Q: The target is acyl carrier protein from Streptomyces.

Target sequence: MSELTLPDLVEIFRQCAGEAEGADLQSDDVGDRELAALGYDSLALLEAISHVERKYAIGMPDAETRIRTLNEFLDEANEQLTRQP

Starting binder: PDYAAIARILRILALLDRIFDRLLRQADAVRAQRRPDRRRYARILRKRRVVARLKRQYKRDLRRARA

Every structure here, and every verdict on whether a mutation strengthens, weakens or maintains binding, is computed rather than measured.

What does R8S+L54K do to the binder in the first round?

A: It scores far below the starting design. R8, on helix 1, forms salt bridges with target E53 and E64, while L54, on helix 2, rests against target L46 and E47. The variant cannot be placed reliably, but it plausibly suffers from losing one charge and putting another beside a nonpolar side chain.

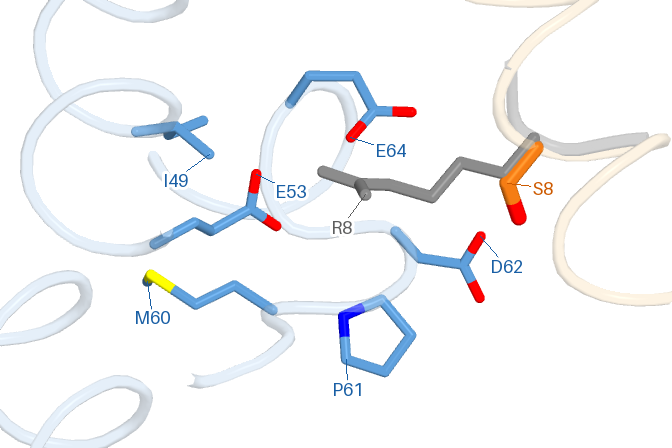
R8S is overlaid on the earlier pose near target E53, P61 and E64, with the old side chain gray, the new one orange and target residues blue. These views use one predicted model apiece and draw its polar contacts as dashes; some don't hold up in repeat predictions, and the text doesn't count them.

Q: What about K47I+L54F, both on helix 2?

A: That is a large predicted loss. Binder K47 pairs with target D41 and leans on target L43, and isoleucine cannot supply that charge. Phenylalanine keeps position 54 nonpolar but changes its shape. With no dependable pose, the new contacts are unknown.

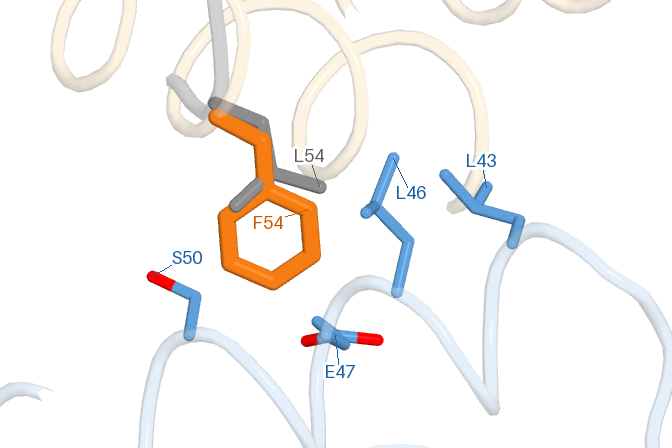
L54F is laid onto the earlier pose beside target L43, L46, E47 and S50.

Q: How does R8L+K47R fare?

A: The modelled interface deteriorates sharply. Binder R47 keeps the lysine's contacts, whereas L8 only touches target D62 and forms no salt bridges. That suggests the lost charge at position 8 is responsible, though neither mutation is tested alone.

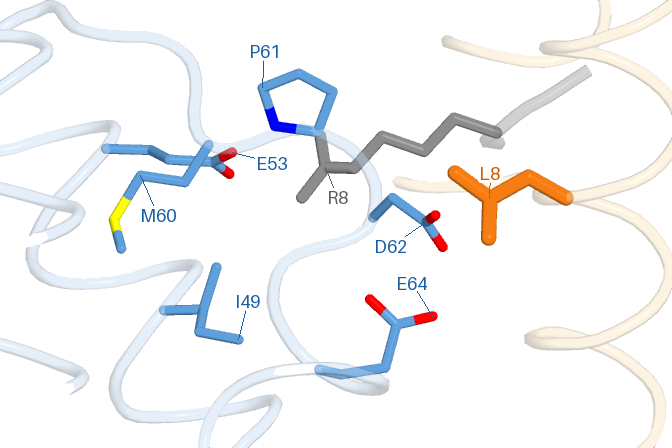
R8L is shown with target E53, P61, D62 and E64.

Q: And I12K+L54W, one on each helix?

A: It scores about level with the starting design, which stays in place. Binder I12 lies against target L46 and E64. In a shifted pose, K12 takes over the salt bridges to target E53 and E64 from binder R8, and W54 meets target E47, S50 and R54. Binder L15 now reaches target E64, and binder Y58 replaces Q57 in hydrogen bonding to target S50. The new contacts seem to offset those lost.

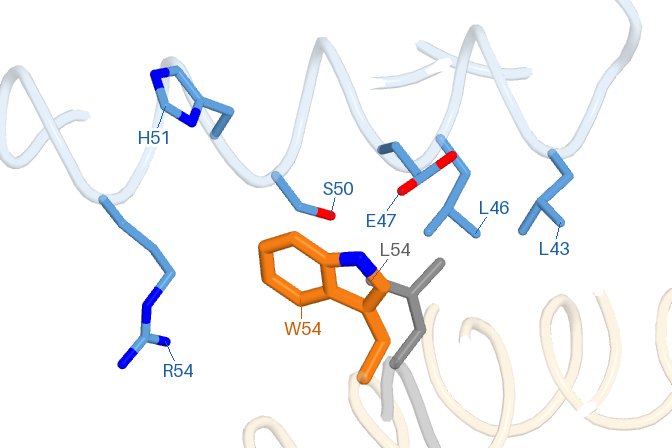
L54W appears among target L46, E47, S50 and R54.

Q: What comes of R11Y+K47M?

A: This pair is expected to reduce affinity greatly. R11, on helix 1, bridges to target D62 and E64, so both mutations remove a positive charge facing an acid. No trustworthy pose emerges, perhaps because those pairings help orient the binder.

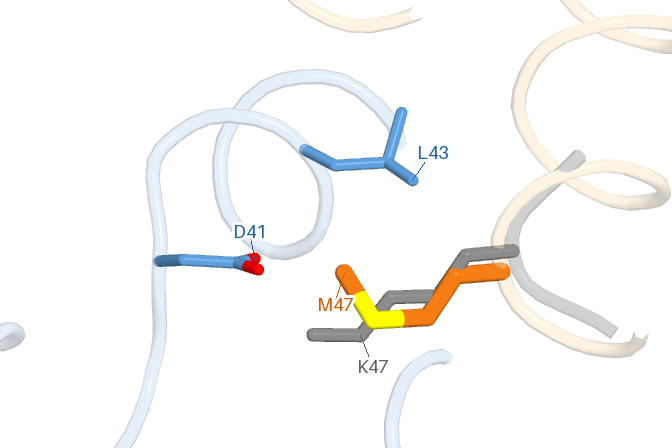
K47M is superimposed on the earlier pose next to target D41 and L43.

Q: What happens with Y58V+D61T, further along helix 2?

A: It scores far below the starting design. Binder Y58 only grazes target L46, S50 and E53, while binder D61 pairs with target R54. Threonine lacks that charge and valine has less reach than tyrosine. Either could matter, but the variant's placement is too uncertain to tell.

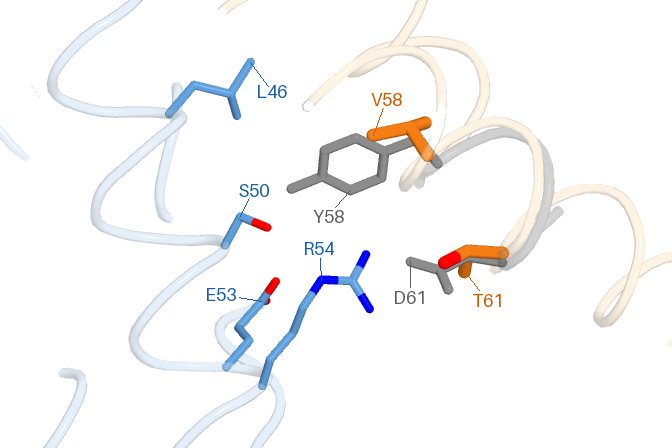
Y58V+D61T is laid onto the earlier pose by target L46, S50, E53 and R54.

Q: How about R11F+D61P?

A: The result is a predicted loss. Binder F11 touches target T65 in place of the arginine's salt bridges, and binder P61 gives up the link to target R54. Proline may also disturb helix 2, since it cannot donate a backbone hydrogen bond.

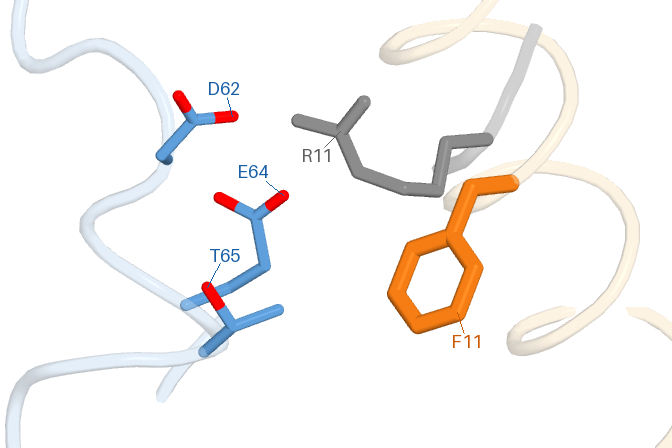
R11F is shown beside target D62, E64 and T65.

Q: Where does R53Q+D61I land?

A: It scores below the starting design. On helix 2, R53 pairs with target E47 and D61 with target R54. Neither neutral replacement holds a lasting contact, which suggests that complementary charge matters along this helix too.

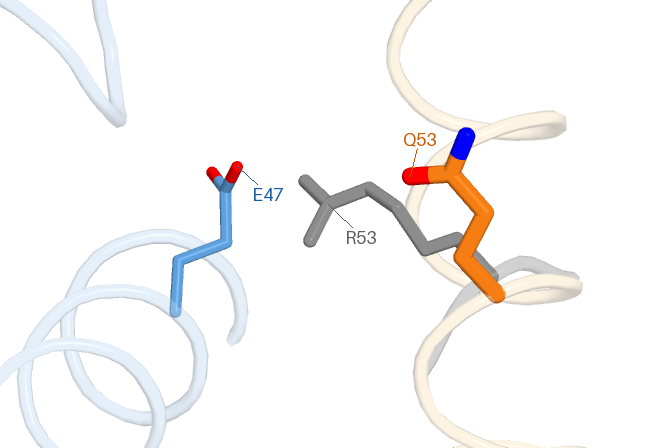
R53Q is drawn with target E47.

Q: What does R11K+K47L give?

A: A large loss is predicted. Leucine cannot replace binder K47's salt bridge to target D41. Lysine keeps the charge at position 11, but may span target D62 and E64 less well than the longer, forked arginine. There is no reliable pose to check either idea against.

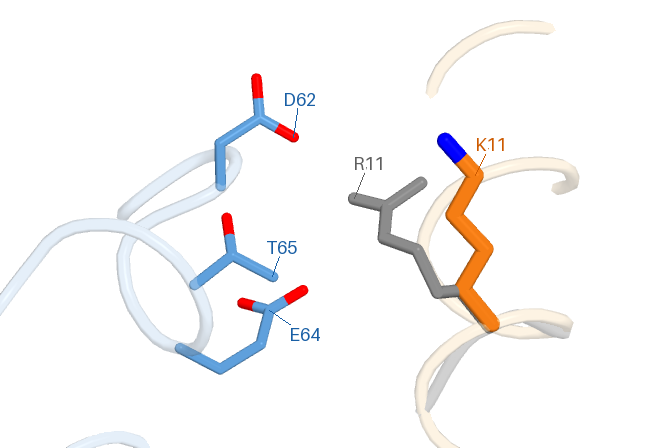
R11K is overlaid on the earlier pose near target D62, E64 and T65.

Q: And the helix 2 neighbours, Q57S+Y58S?

A: The modelled interface deteriorates badly. Binder Q57 hydrogen bonds to target S50 and lies along target R54, with binder Y58 lightly brushing the surface nearby. Serines may be too short to cover this patch, although the variant's position is unresolved.

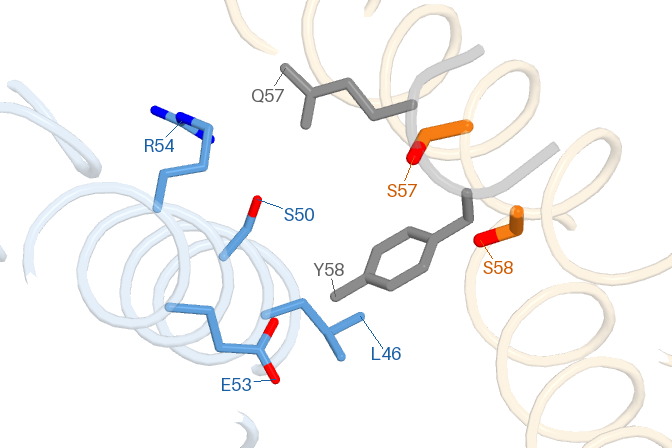
Q57S+Y58S is shown with target L46, S50, E53 and R54.

Q: What is the effect of R8Y+I19V, both on helix 1?

A: It is expected to reduce affinity. Y8 still touches target P61, but offers a hydrogen bond to target E53 in place of salt bridges, probably a weaker match for this acidic patch. V19 keeps the isoleucine's contact with target L43. Elsewhere, binder Y58 settles against target S50, and binder I12 loses target E64.

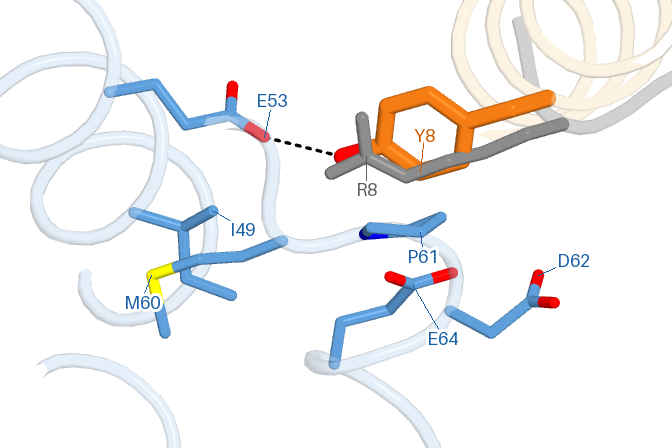
R8Y appears near target E53, P61 and E64.

Q: How does L16G+Q57E compare?

A: It scores below the starting design, still the best design so far. On helix 1, glycine gives up L16's contact with target L46 and may loosen the helix. Binder E57 gains a salt bridge to target R54 but lacks the hydrogen bond to target S50. New contacts from binder L15, I19 and R43 to target E64, S42 and E21, respectively, apparently do not compensate.

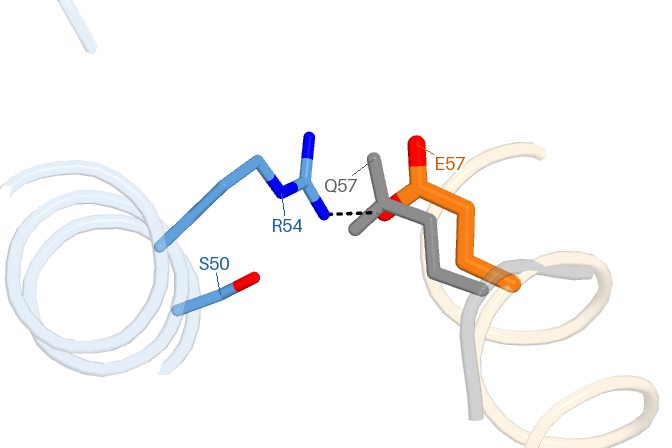
Q57E is drawn beside target S50 and R54.

Q: What about L15M+F20M, on helix 1?

A: The modelled interface improves, and this becomes the best design so far. Neither original residue touches the target consistently. M15 now nestles against target L46 and E64, while M20 still has no stable contact. The flexible methionine at position 15 plausibly extends the nonpolar interface, but its share cannot be separated from that of F20M. Both carry forward.

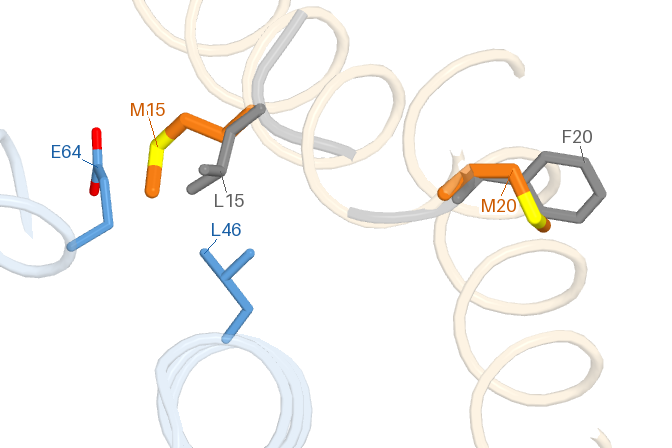
L15M+F20M is shown with target L46 and E64.

Q: On that background, what does I12L+Q57Y do?

A: It scores far below the best design so far. Binder L12 keeps target E64 but loses target L46, and Y57 lies on target R54 without the hydrogen bond to target S50. Binder L54 also parts from target E47. Side chain shape, hydrogen bonding or both may be at fault.

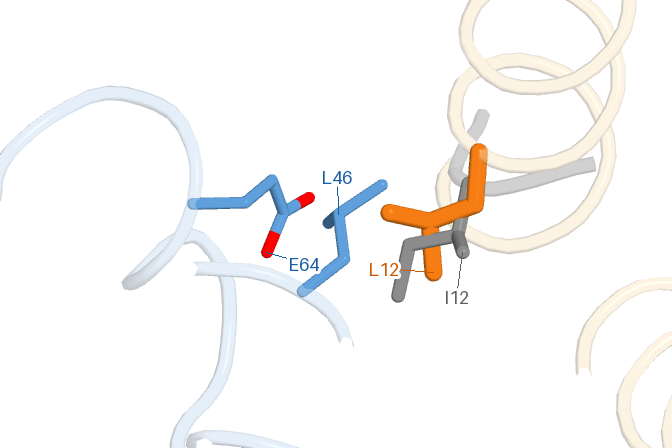
I12L appears next to target L46 and E64.

Q: And L54Y+D61Y?

A: Affinity is expected to be much reduced. One tyrosine replaces the leucine lying against target L46 and E47, and the other removes the charge paired with target R54. No pose is dependable, and bulk alone is a doubtful explanation, since W54 is tolerated alongside I12K.

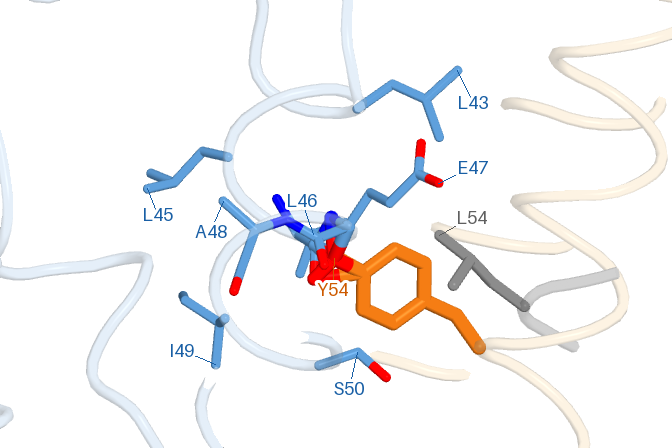
L54Y is shown among target L43, L46, E47 and S50.

Q: How does the round with K47Y+L54G go?

A: It brings a large predicted loss. Tyrosine cannot form a salt bridge with target D41, and glycine leaves no side chain to cover target L46. The variant has no convincing placement, so this reading rests on the old contacts.

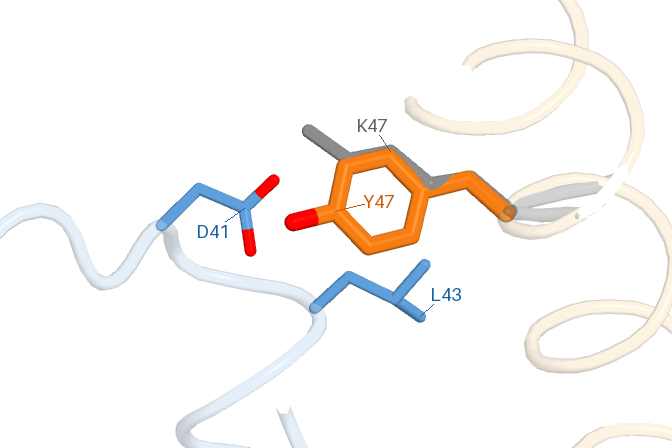
K47Y is laid onto the earlier pose beside target D41 and L43.

Q: What follows from A4P+R40K?

A: This is a predicted gain, and both mutations join the best design so far. Position 4, early in helix 1, and position 40, in helix 2, have no persistent target contact before or after. Elsewhere, binder R11 now touches target T65, and binder Q57 adds a hydrogen bond to target R54. The effect may be indirect, and the contacts do not reveal how either mutation produces it.

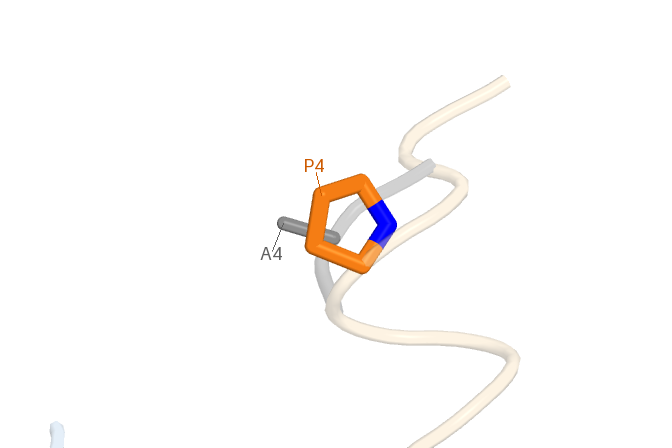
A4P is shown with no target residue near enough to draw.

Q: What does L16F+R53G do from there?

A: The modelled interface deteriorates steeply. Phenylalanine puts a rigid ring where binder L16 meets target L46, while glycine removes the salt bridge to target E47 and may weaken helix 2. The pose is too uncertain to give new contacts.

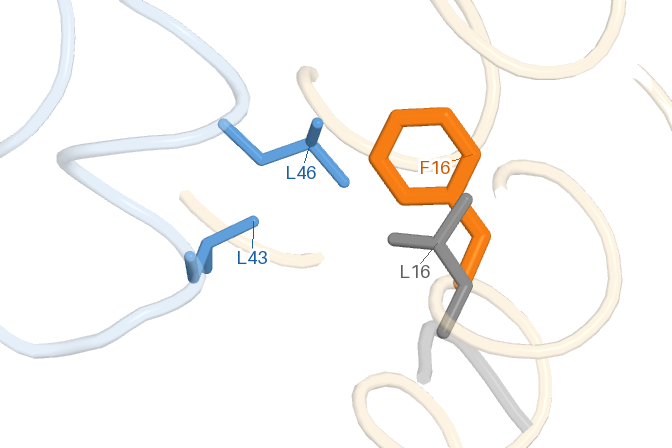
L16F is drawn near target L43 and L46.

Q: And L54I+D61T?

A: It scores far below the best design so far. Binder I54 keeps target E47 but loses target L46, and T61 no longer holds target R54. Binder I12 also leaves target L46, and binder Q57 stops resting on target R54. Altered branching and lost charge may together unsettle the fit.

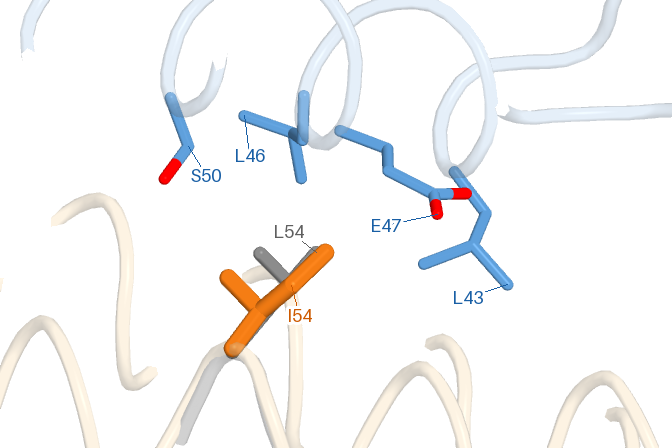
L54I appears with target L43, L46, E47 and S50.

Q: Which design is best overall?

A: The one carrying A4P+L15M+F20M+R40K. It scores far above the starting design, and its interface is predicted with confidence.

Final binder: PDYPAIARILRILAMLDRIMDRLLRQADAVRAQRRPDRRKYARILRKRRVVARLKRQYKRDLRRARA

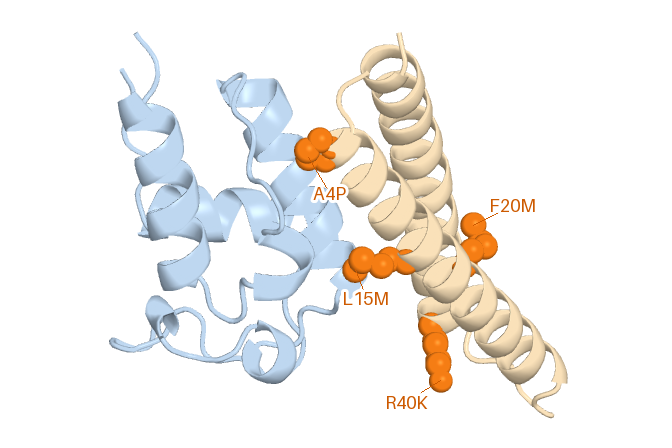
The whole final complex has the target in pale blue, the binder in pale orange and the side chains that differ from the start as orange spheres.

Q: What does this target want from a binder?

A: The predictions favor a nonpolar centre bordered by complementary charges. Binder I12, M15, L16 and L54 gather around target L46, while binder I19, V50 and V51 cover target L43. Aliphatic side chains suit these positions, with methionine at 15.

Around them, the predictions favor positive side chains facing the target's acids: binder R8 for target E53 and E64, R11 for target D62 and E64, K47 for target D41, and R53 for target E47. Target R54 is matched by the binder's acidic D61, and binder Q57 supplies an amide that hydrogen bonds to target S50 and R54.

They disfavor neutralizing those charges, cutting contact residues down to glycine or serine, and assuming that leucine and isoleucine are interchangeable near target L46. Aromatic replacements mostly accompany predicted losses, although I12K+L54W holds level in a shifted pose. Because every round changes two residues, each preference at a single position remains an inference.